Client: The target is the toxin HigB-1: MIKTFSDKSTKEFWDTGKSQRMPPANLRKASKKKLAMLNSATRLEDLRIPRGNRLEELHHDRRGQHSIAINDQFRVCFVWRDGDAYDVEITDYH

The starting design is an 83-residue minibinder: SLEEDLAEMRKLKREMIELIRNRDLEGLKETLDELADVYRNSADVDEAFYELPGIFGALKKEARKLGRDDAVEAVKEKMDEVL

Backbone model:
Amino acid sequence: MIKTFSDKSTKEFWDTGKSQRMPPANLRKASKKKLAMLNSATRLEDLRIPRGNRLEELHHDRRGQHSIAINDQFRVCFVWRDGDAYDVEITDYH
Amino acid sequence: SLEEDLAEMRKLKREMIELIRNRDLEGLKETLDELADVYRNSADVDEAFYELPGIFGALKKEARKLGRDDAVEAVKEKMDEVL
Repeated sequence: MIKTFSDKSTKEFWDTGKSQRMPPANLRKASKKKLAMLNSATRLEDLRIPRGNRLEELHHDRRGQHSIAINDQFRVCFVWRDGDAYDVEITDYH
Repeated sequence: SLEEDLAEMRKLKREMIELIRNRDLEGLKETLDELADVYRNSADVDEAFYELPGIFGALKKEARKLGRDDAVEAVKEKMDEVL
């Protein structure tokens, strides 16, 4: 389940379905679908399906985080802890 | 209607939980196919989609609680197909 967000835009989007800059308007449906998957996951490994999630452990400045893809450019980043997602953030990975 | 489609999807969720508890893998697989059909033929596929992650999550949680790895894999296969 999603417990916390690391940025205001992602939280506002999750709560209201609206966004100013992040996610872009044309990605709102796809972004909501990915957040719904994250919110419903019970194990980190569950997010490997569908394979298009491209579940990835992050490194360097995001060490300790994971991501799932919204598309080739945008990802949902998060910390996975004890069956829940923390510090959830939609970010541009381009 | 979308409300009737969502109600049917939720009914199928409850049925599949019972199939998992009763160790009925073939019934589970058949009902997963029925869920996919209700979803694909729904009045609003985009809105019906938001029910699917929660349904699949609940099924996997129940199957794992009962040590039913075969049921977990059947659910994962359907998830990969429709999500």

Where do they meet?

Consultant: Binder helix 3 lies along a helical surface that runs from target Lys29, Lys32 and Lys33, past nonpolar Ala36 and Met37, to Ser40, Thr42, Arg43 and Asp46. Binder helix 4 and the tail meet target Ile49, Pro50 and Arg51. Both chains have an Asp46, so keep the two apart. These structures and all the outcomes that follow are predictions, with no laboratory measurements behind them.

Client: Taking the start as the incumbent, the design to beat, what does binder Phe49 to Tyr do?

Consultant: Predicted affinity is lower. Phe49 rests against target Lys33 and Met37, and with tyrosine the model cannot place the binder reliably. The added hydroxyl may be unwelcome among methionine and the carbon stretch of lysine.

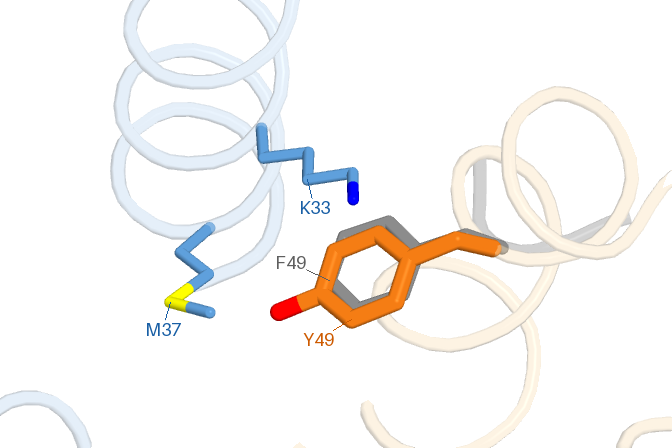
Phe49 to Tyr beside target Lys33 and Met37, with the old side chain gray, the new one orange and target residues blue. Here and below, any dashes link polar atoms that lie close in one sampled model; the text counts only contacts that most of the models share.

Client: What about binder Asp46 to Glu with Leu83 to Ile?

Consultant: That variant is less likely to bind, by the model. Binder Asp46 forms salt bridges with target Lys29 and Lys33, while Leu83 touches target Pro50. The mutations preserve chemical character but alter reach or branching. No dependable complex emerges, and either could be responsible.

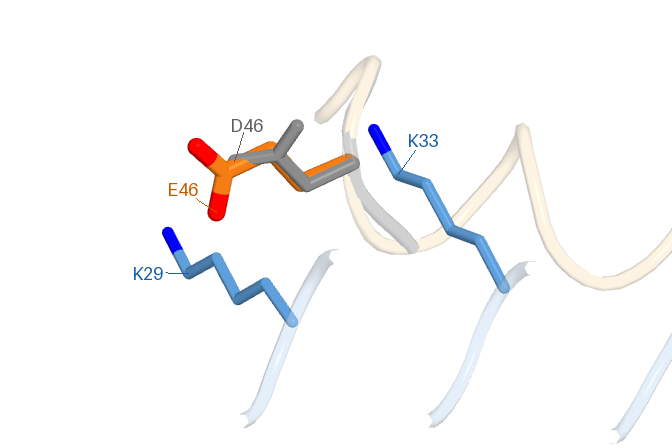
Binder Asp46 to Glu, overlaid on the earlier design's pose, near target Lys29 and Lys33.

Client: And binder Asp80 to Glu?

Consultant: Predicted affinity increases greatly, making this the incumbent. Aspartate touches target Ile49 and engages target Arg51 through a salt bridge and a hydrogen bond to its backbone. Glutamate keeps the hydrogen bond and lies against target Pro50 and Arg51, though the salt bridge is absent in this structure. Its extra methylene probably allows a closer fit. Elsewhere, binder Asp46 gains packing against target Lys29.

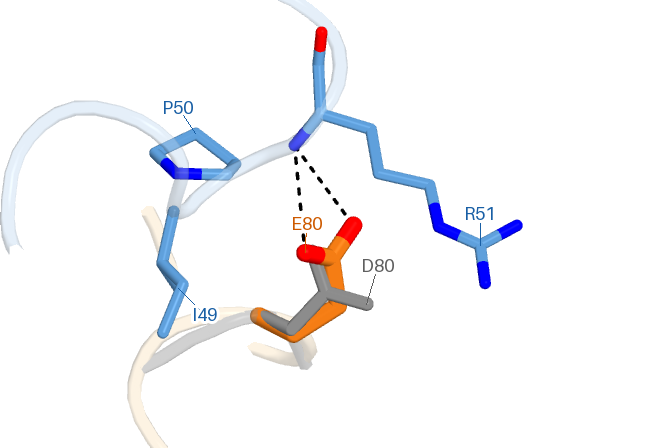
Asp80 to Glu with target Ile49, Pro50 and Arg51.

Client: How does binder Asp46 to Val fare?

Consultant: Predicted affinity is far lower. Valine has no charge to pair with target Lys29 and Lys33, and the binder's placement becomes uncertain. Losing those salt bridges is a plausible cause.

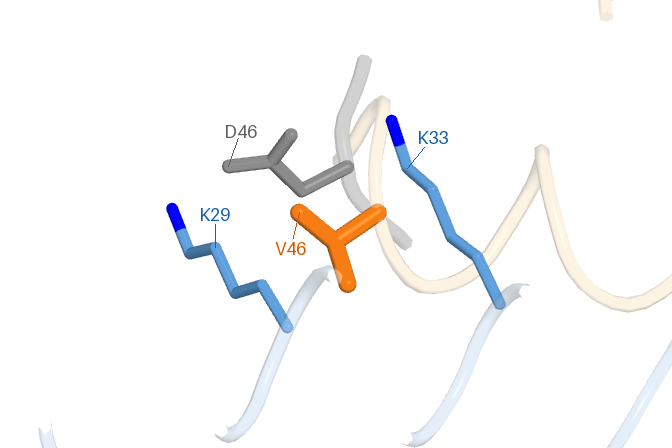
Binder Asp46 to Val beside target Lys29 and Lys33.

Client: Suppose the mutation is binder Lys76 to Tyr.

Consultant: Predicted affinity is higher, and Tyr76 joins Glu80 in the incumbent. Lysine only leans on target Ile49. Tyrosine retains that contact while also packing against target Asp46 and hydrogen bonding to it. A broad ring with a polar tip seems suited to this partly greasy, partly acidic spot.

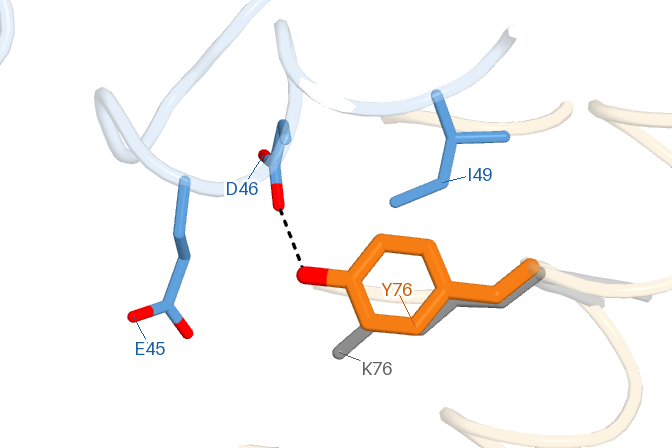
Lys76 to Tyr with target Glu45, Asp46 and Ile49.

Client: What happens with binder Asp46 to Ser plus Glu80 to Asp?

Consultant: Predicted affinity decreases sharply. Serine cannot form the salt bridges to target Lys29 and Lys33. Glu80, whose contacts with target Pro50 and Arg51 now include a salt bridge to the arginine, reverts to the less favored short acid. Both changes may hurt, but there is no trustworthy structure to inspect.

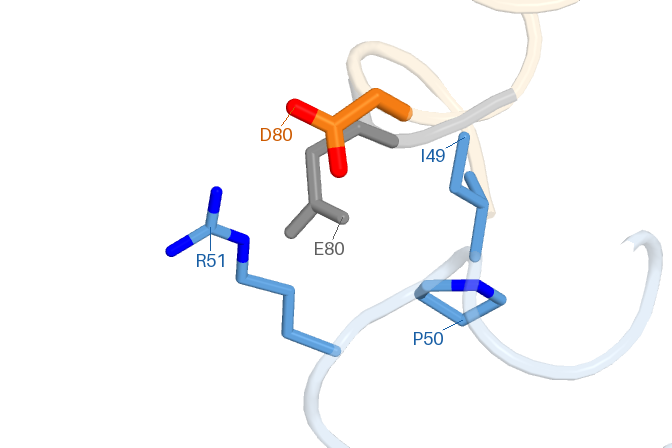
Glu80 to Asp near target Ile49, Pro50 and Arg51.

Client: And binder Gly54 to Gln plus Glu80 to Asp?

Consultant: By the model, binding is much less likely. Position 54 only grazes target Ser40 with either residue. Asp80 keeps the hydrogen bond and salt bridge to target Arg51, but its packing shifts from target Pro50 and Arg51 to Ile49. That fits the earlier preference for glutamate, although a cost from glutamine cannot be excluded.

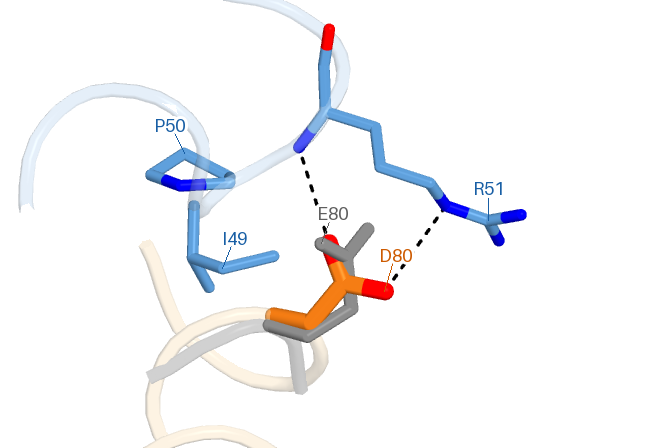
Target Ile49, Pro50 and Arg51 around the Glu80 to Asp mutation.

Client: What of binder Glu80 to Ile with Leu83 to Phe?

Consultant: This pair has much lower predicted affinity. Isoleucine cannot reproduce glutamate's polar bonds to target Arg51, and phenylalanine is bulkier than the leucine beside target Pro50. The model finds no convincing arrangement, so both explanations remain tentative.

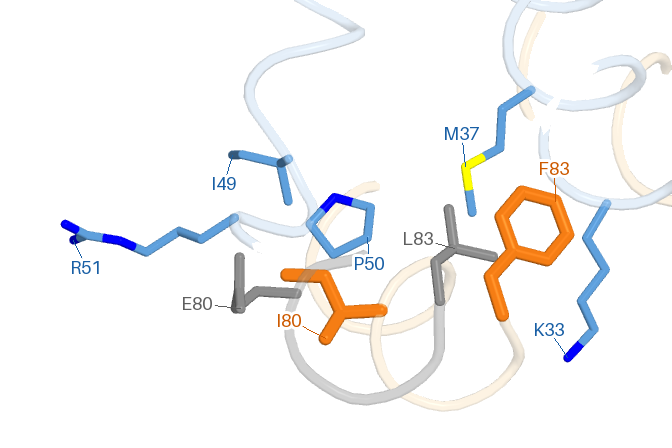
Leu83 to Phe and Glu80 to Ile with target Lys33, Met37, Ile49, Pro50 and Arg51.

Client: How about binder Phe49 to Met with Leu83 to Gln?

Consultant: Predicted affinity falls steeply. The ring against target Lys33 and Met37 becomes a flexible chain, and the leucine against target Pro50 turns polar. Poorer hydrophobic packing is a reasonable guess, but the variant's position is unresolved and neither mutation is isolated.

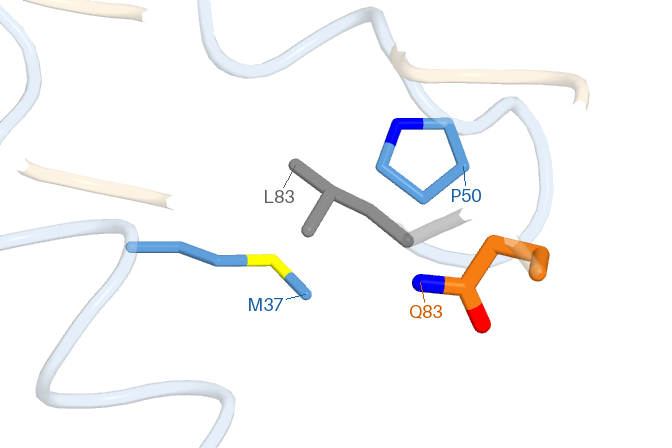
Leu83 to Gln, superimposed on the earlier design's pose, near target Met37 and Pro50.

Client: What does binder Tyr76 to Phe do?

Consultant: Predicted affinity is essentially unchanged, so the incumbent keeps tyrosine. Phenylalanine still covers target Asp46 and Ile49, without the hydrogen bond. Binder Lys60 also loses packing against target Asp46, and binder Arg64 its hydrogen bond to target Thr42. In this setting, the ring appears to matter more than the hydroxyl.

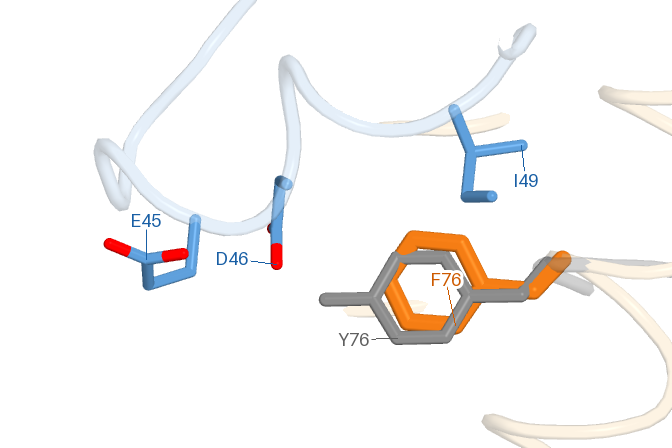
Tyr76 to Phe beside target Glu45, Asp46 and Ile49.

Client: Consider binder Arg64 to Tyr with Tyr76 to Lys.

Consultant: Predicted affinity decreases. Arg64 hydrogen bonds to target Thr42 and pairs with target Asp46, but lies against the similarly positive target Arg43. Tyr64 packs against all of these and hydrogen bonds to the aspartate. Meanwhile, Lys76 retains only the contact with target Ile49. Given the earlier preference for Tyr76, that reversal may mask whatever Tyr64 contributes.

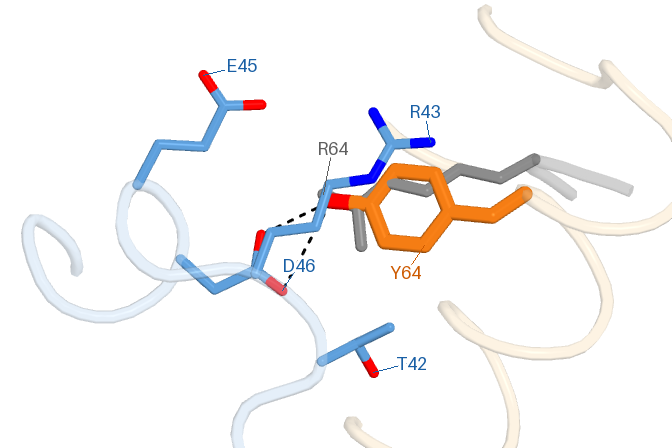
Arg64 to Tyr with target Thr42, Arg43, Glu45 and Asp46.

Client: And binder Pro53 to Val with Arg64 to Tyr?

Consultant: Predicted affinity is much higher, and both mutations enter the incumbent. Valine touches target Ala36 and Met37 just as proline does, but restores a backbone NH that may steady helix 3. Tyr64 again lies across target Thr42, Arg43 and Asp46, trading the salt bridge to Asp46 for a hydrogen bond and presumably relieving repulsion from Arg43. Neither mutation can take the credit alone.

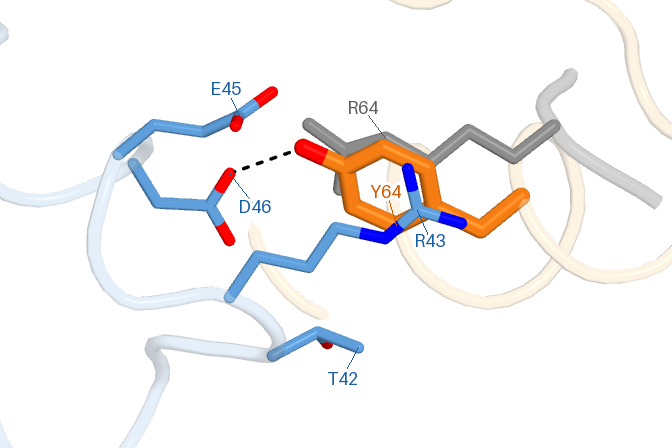
Target Thr42, Arg43, Glu45 and Asp46 around the Arg64 to Tyr mutation.

Client: What follows from binder Tyr50 to Met with Gly57 to His?

Consultant: The model makes this variant far less likely to bind. Tyr50 spans target Lys32, Lys33 and Ala36, whereas methionine misses Lys33. Gly57 only skims target Ser40 and Thr42; histidine presses against Ser40 and hydrogen bonds to its backbone. Binder Val53 also loses target Met37. The missing tyrosine ring, added bulk at 57, or both may outweigh the new bond.

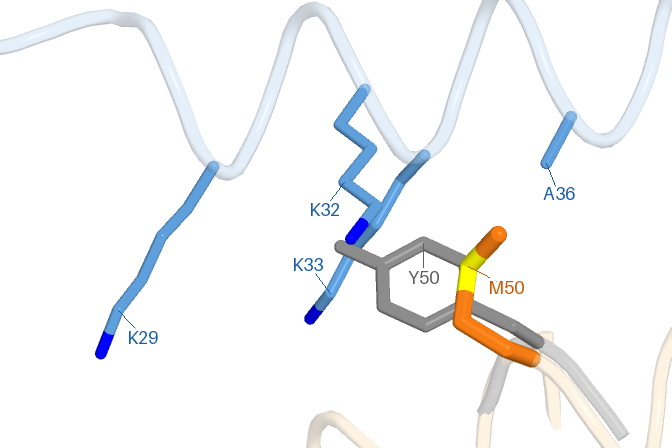
Tyr50 to Met with target Lys29, Lys32, Lys33 and Ala36.

Client: How does binder Tyr76 to Arg compare?

Consultant: Its predicted affinity is lower. Arginine forms a salt bridge with target Asp46 and still touches Ile49, but tyrosine's packing against the aspartate disappears, as does a contact between binder Leu83 and target Met37. As with lysine, positive charge seems a poor substitute for the ring.

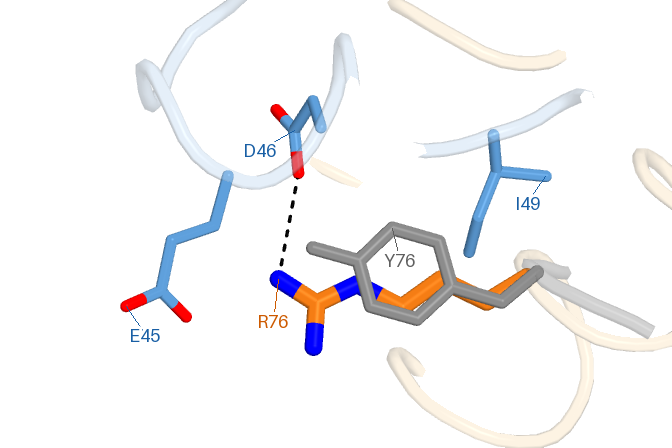
Tyr76 to Arg near target Glu45, Asp46 and Ile49.

Client: And binder Glu80 to Met?

Consultant: Binding becomes less likely, by the model. Methionine touches target Ile49, giving up glutamate's contacts with target Pro50 and Arg51. Binder Tyr64 also loses packing against target Asp46, and binder Leu83 against target Met37. Length without the carboxylate is apparently insufficient.

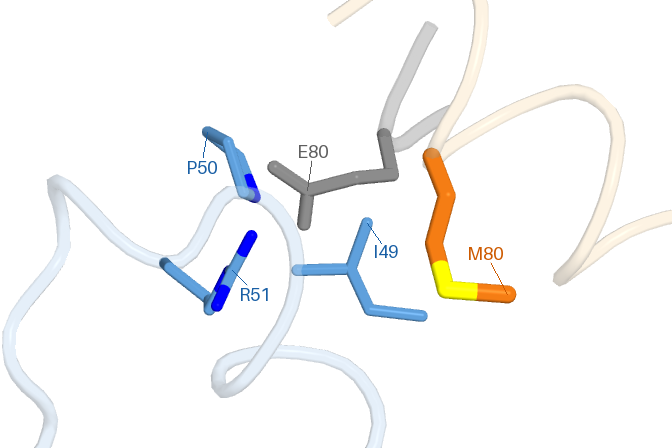
Glu80 to Met beside target Ile49, Pro50 and Arg51.

Client: What about binder Lys60 to Tyr?

Consultant: There is a large decrease in predicted affinity. Lys60 lies against target Asp46 and forms a salt bridge with it. Tyrosine removes the charge and may crowd the site, though the complex is too uncertain to show that.

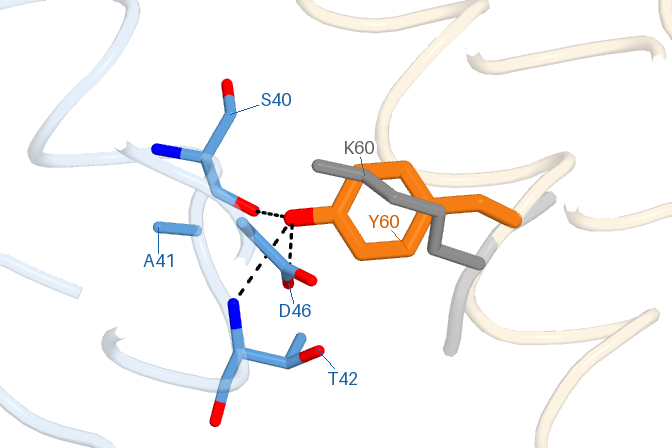
Lys60 to Tyr with target Ser40, Ala41, Thr42 and Asp46.

Client: How does binder Tyr76 to Phe fare in the current incumbent?

Consultant: This time predicted affinity is lower. The ring still meets target Asp46 and Ile49, and the hydrogen bond to the aspartate is again lost. That bond may matter more now that binder position 64 supplies no salt bridge, but the contacts do not settle why the outcomes differ.

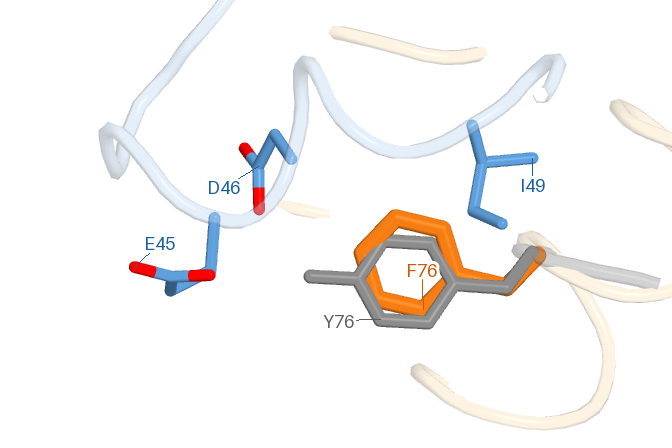
Target Glu45, Asp46 and Ile49 around the Tyr76 to Phe mutation.

Client: And binder Tyr64 to Glu?

Consultant: Predicted affinity decreases. Glutamate hydrogen bonds to target Thr42 and forms a salt bridge with Arg43, but abandons target Asp46, which may repel it. Binder Val53 shifts from target Met37 to Ser40, and binder Asp46 gains packing against target Lys33. Binder Glu80 loses target Pro50 and the hydrogen bond to Arg51's backbone. The local charge pair seems to come at the expense of the wider fit.

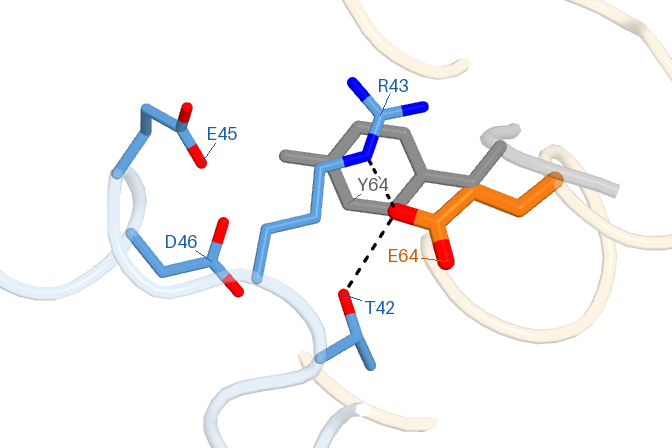
Tyr64 to Glu with target Thr42, Arg43, Glu45 and Asp46.

Client: Which design ranks highest overall?

Consultant: The one carrying Pro53 to Val, Arg64 to Tyr, Lys76 to Tyr and Asp80 to Glu. Its predicted affinity is far higher than the start's, and its interface is modelled with confidence.

Its sequence is: SLEEDLAEMRKLKREMIELIRNRDLEGLKETLDELADVYRNSADVDEAFYELVGIFGALKKEAYKLGRDDAVEAVYEKMEEVL

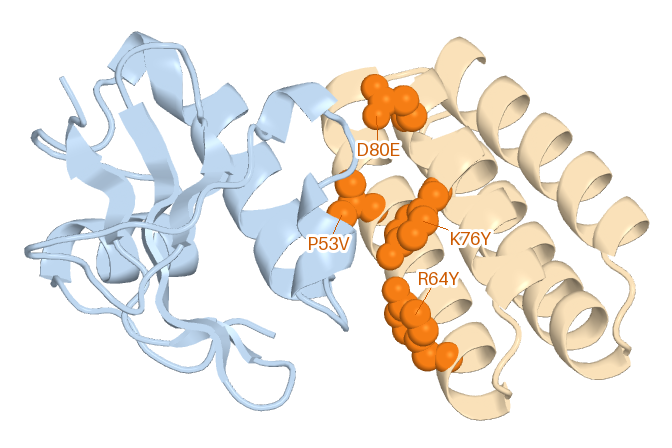
The whole final complex, with the target pale blue, the binder pale orange and side chains that differ from the start as orange spheres.

Client: So what does this target want from a binder?

Consultant: Along helix 3, the predictions favor a short acid at binder position 46 facing target Lys29 and Lys33, then Phe49, Tyr50 and a compact Val53 over the target's lysine chains, Ala36 and Met37. Around target Asp46, they favor a positive binder Lys60 and tyrosines at 64 and 76, which combine packing with hydrogen bonds. Binder Tyr76 and Met79 cover target Ile49, Glu80 offers both reach and charge to target Arg51, and Leu83 sits against target Met37 and Pro50. Support for Tyr50, Val53 and Leu83 comes only from paired mutations, and Met79 is never varied.

The predictions disfavor removing the binder's charges at 46, 60 or 80, shortening Glu80, adding a hydroxyl to Phe49, or exchanging Tyr64 or Tyr76 for a charged residue, even when that creates a salt bridge.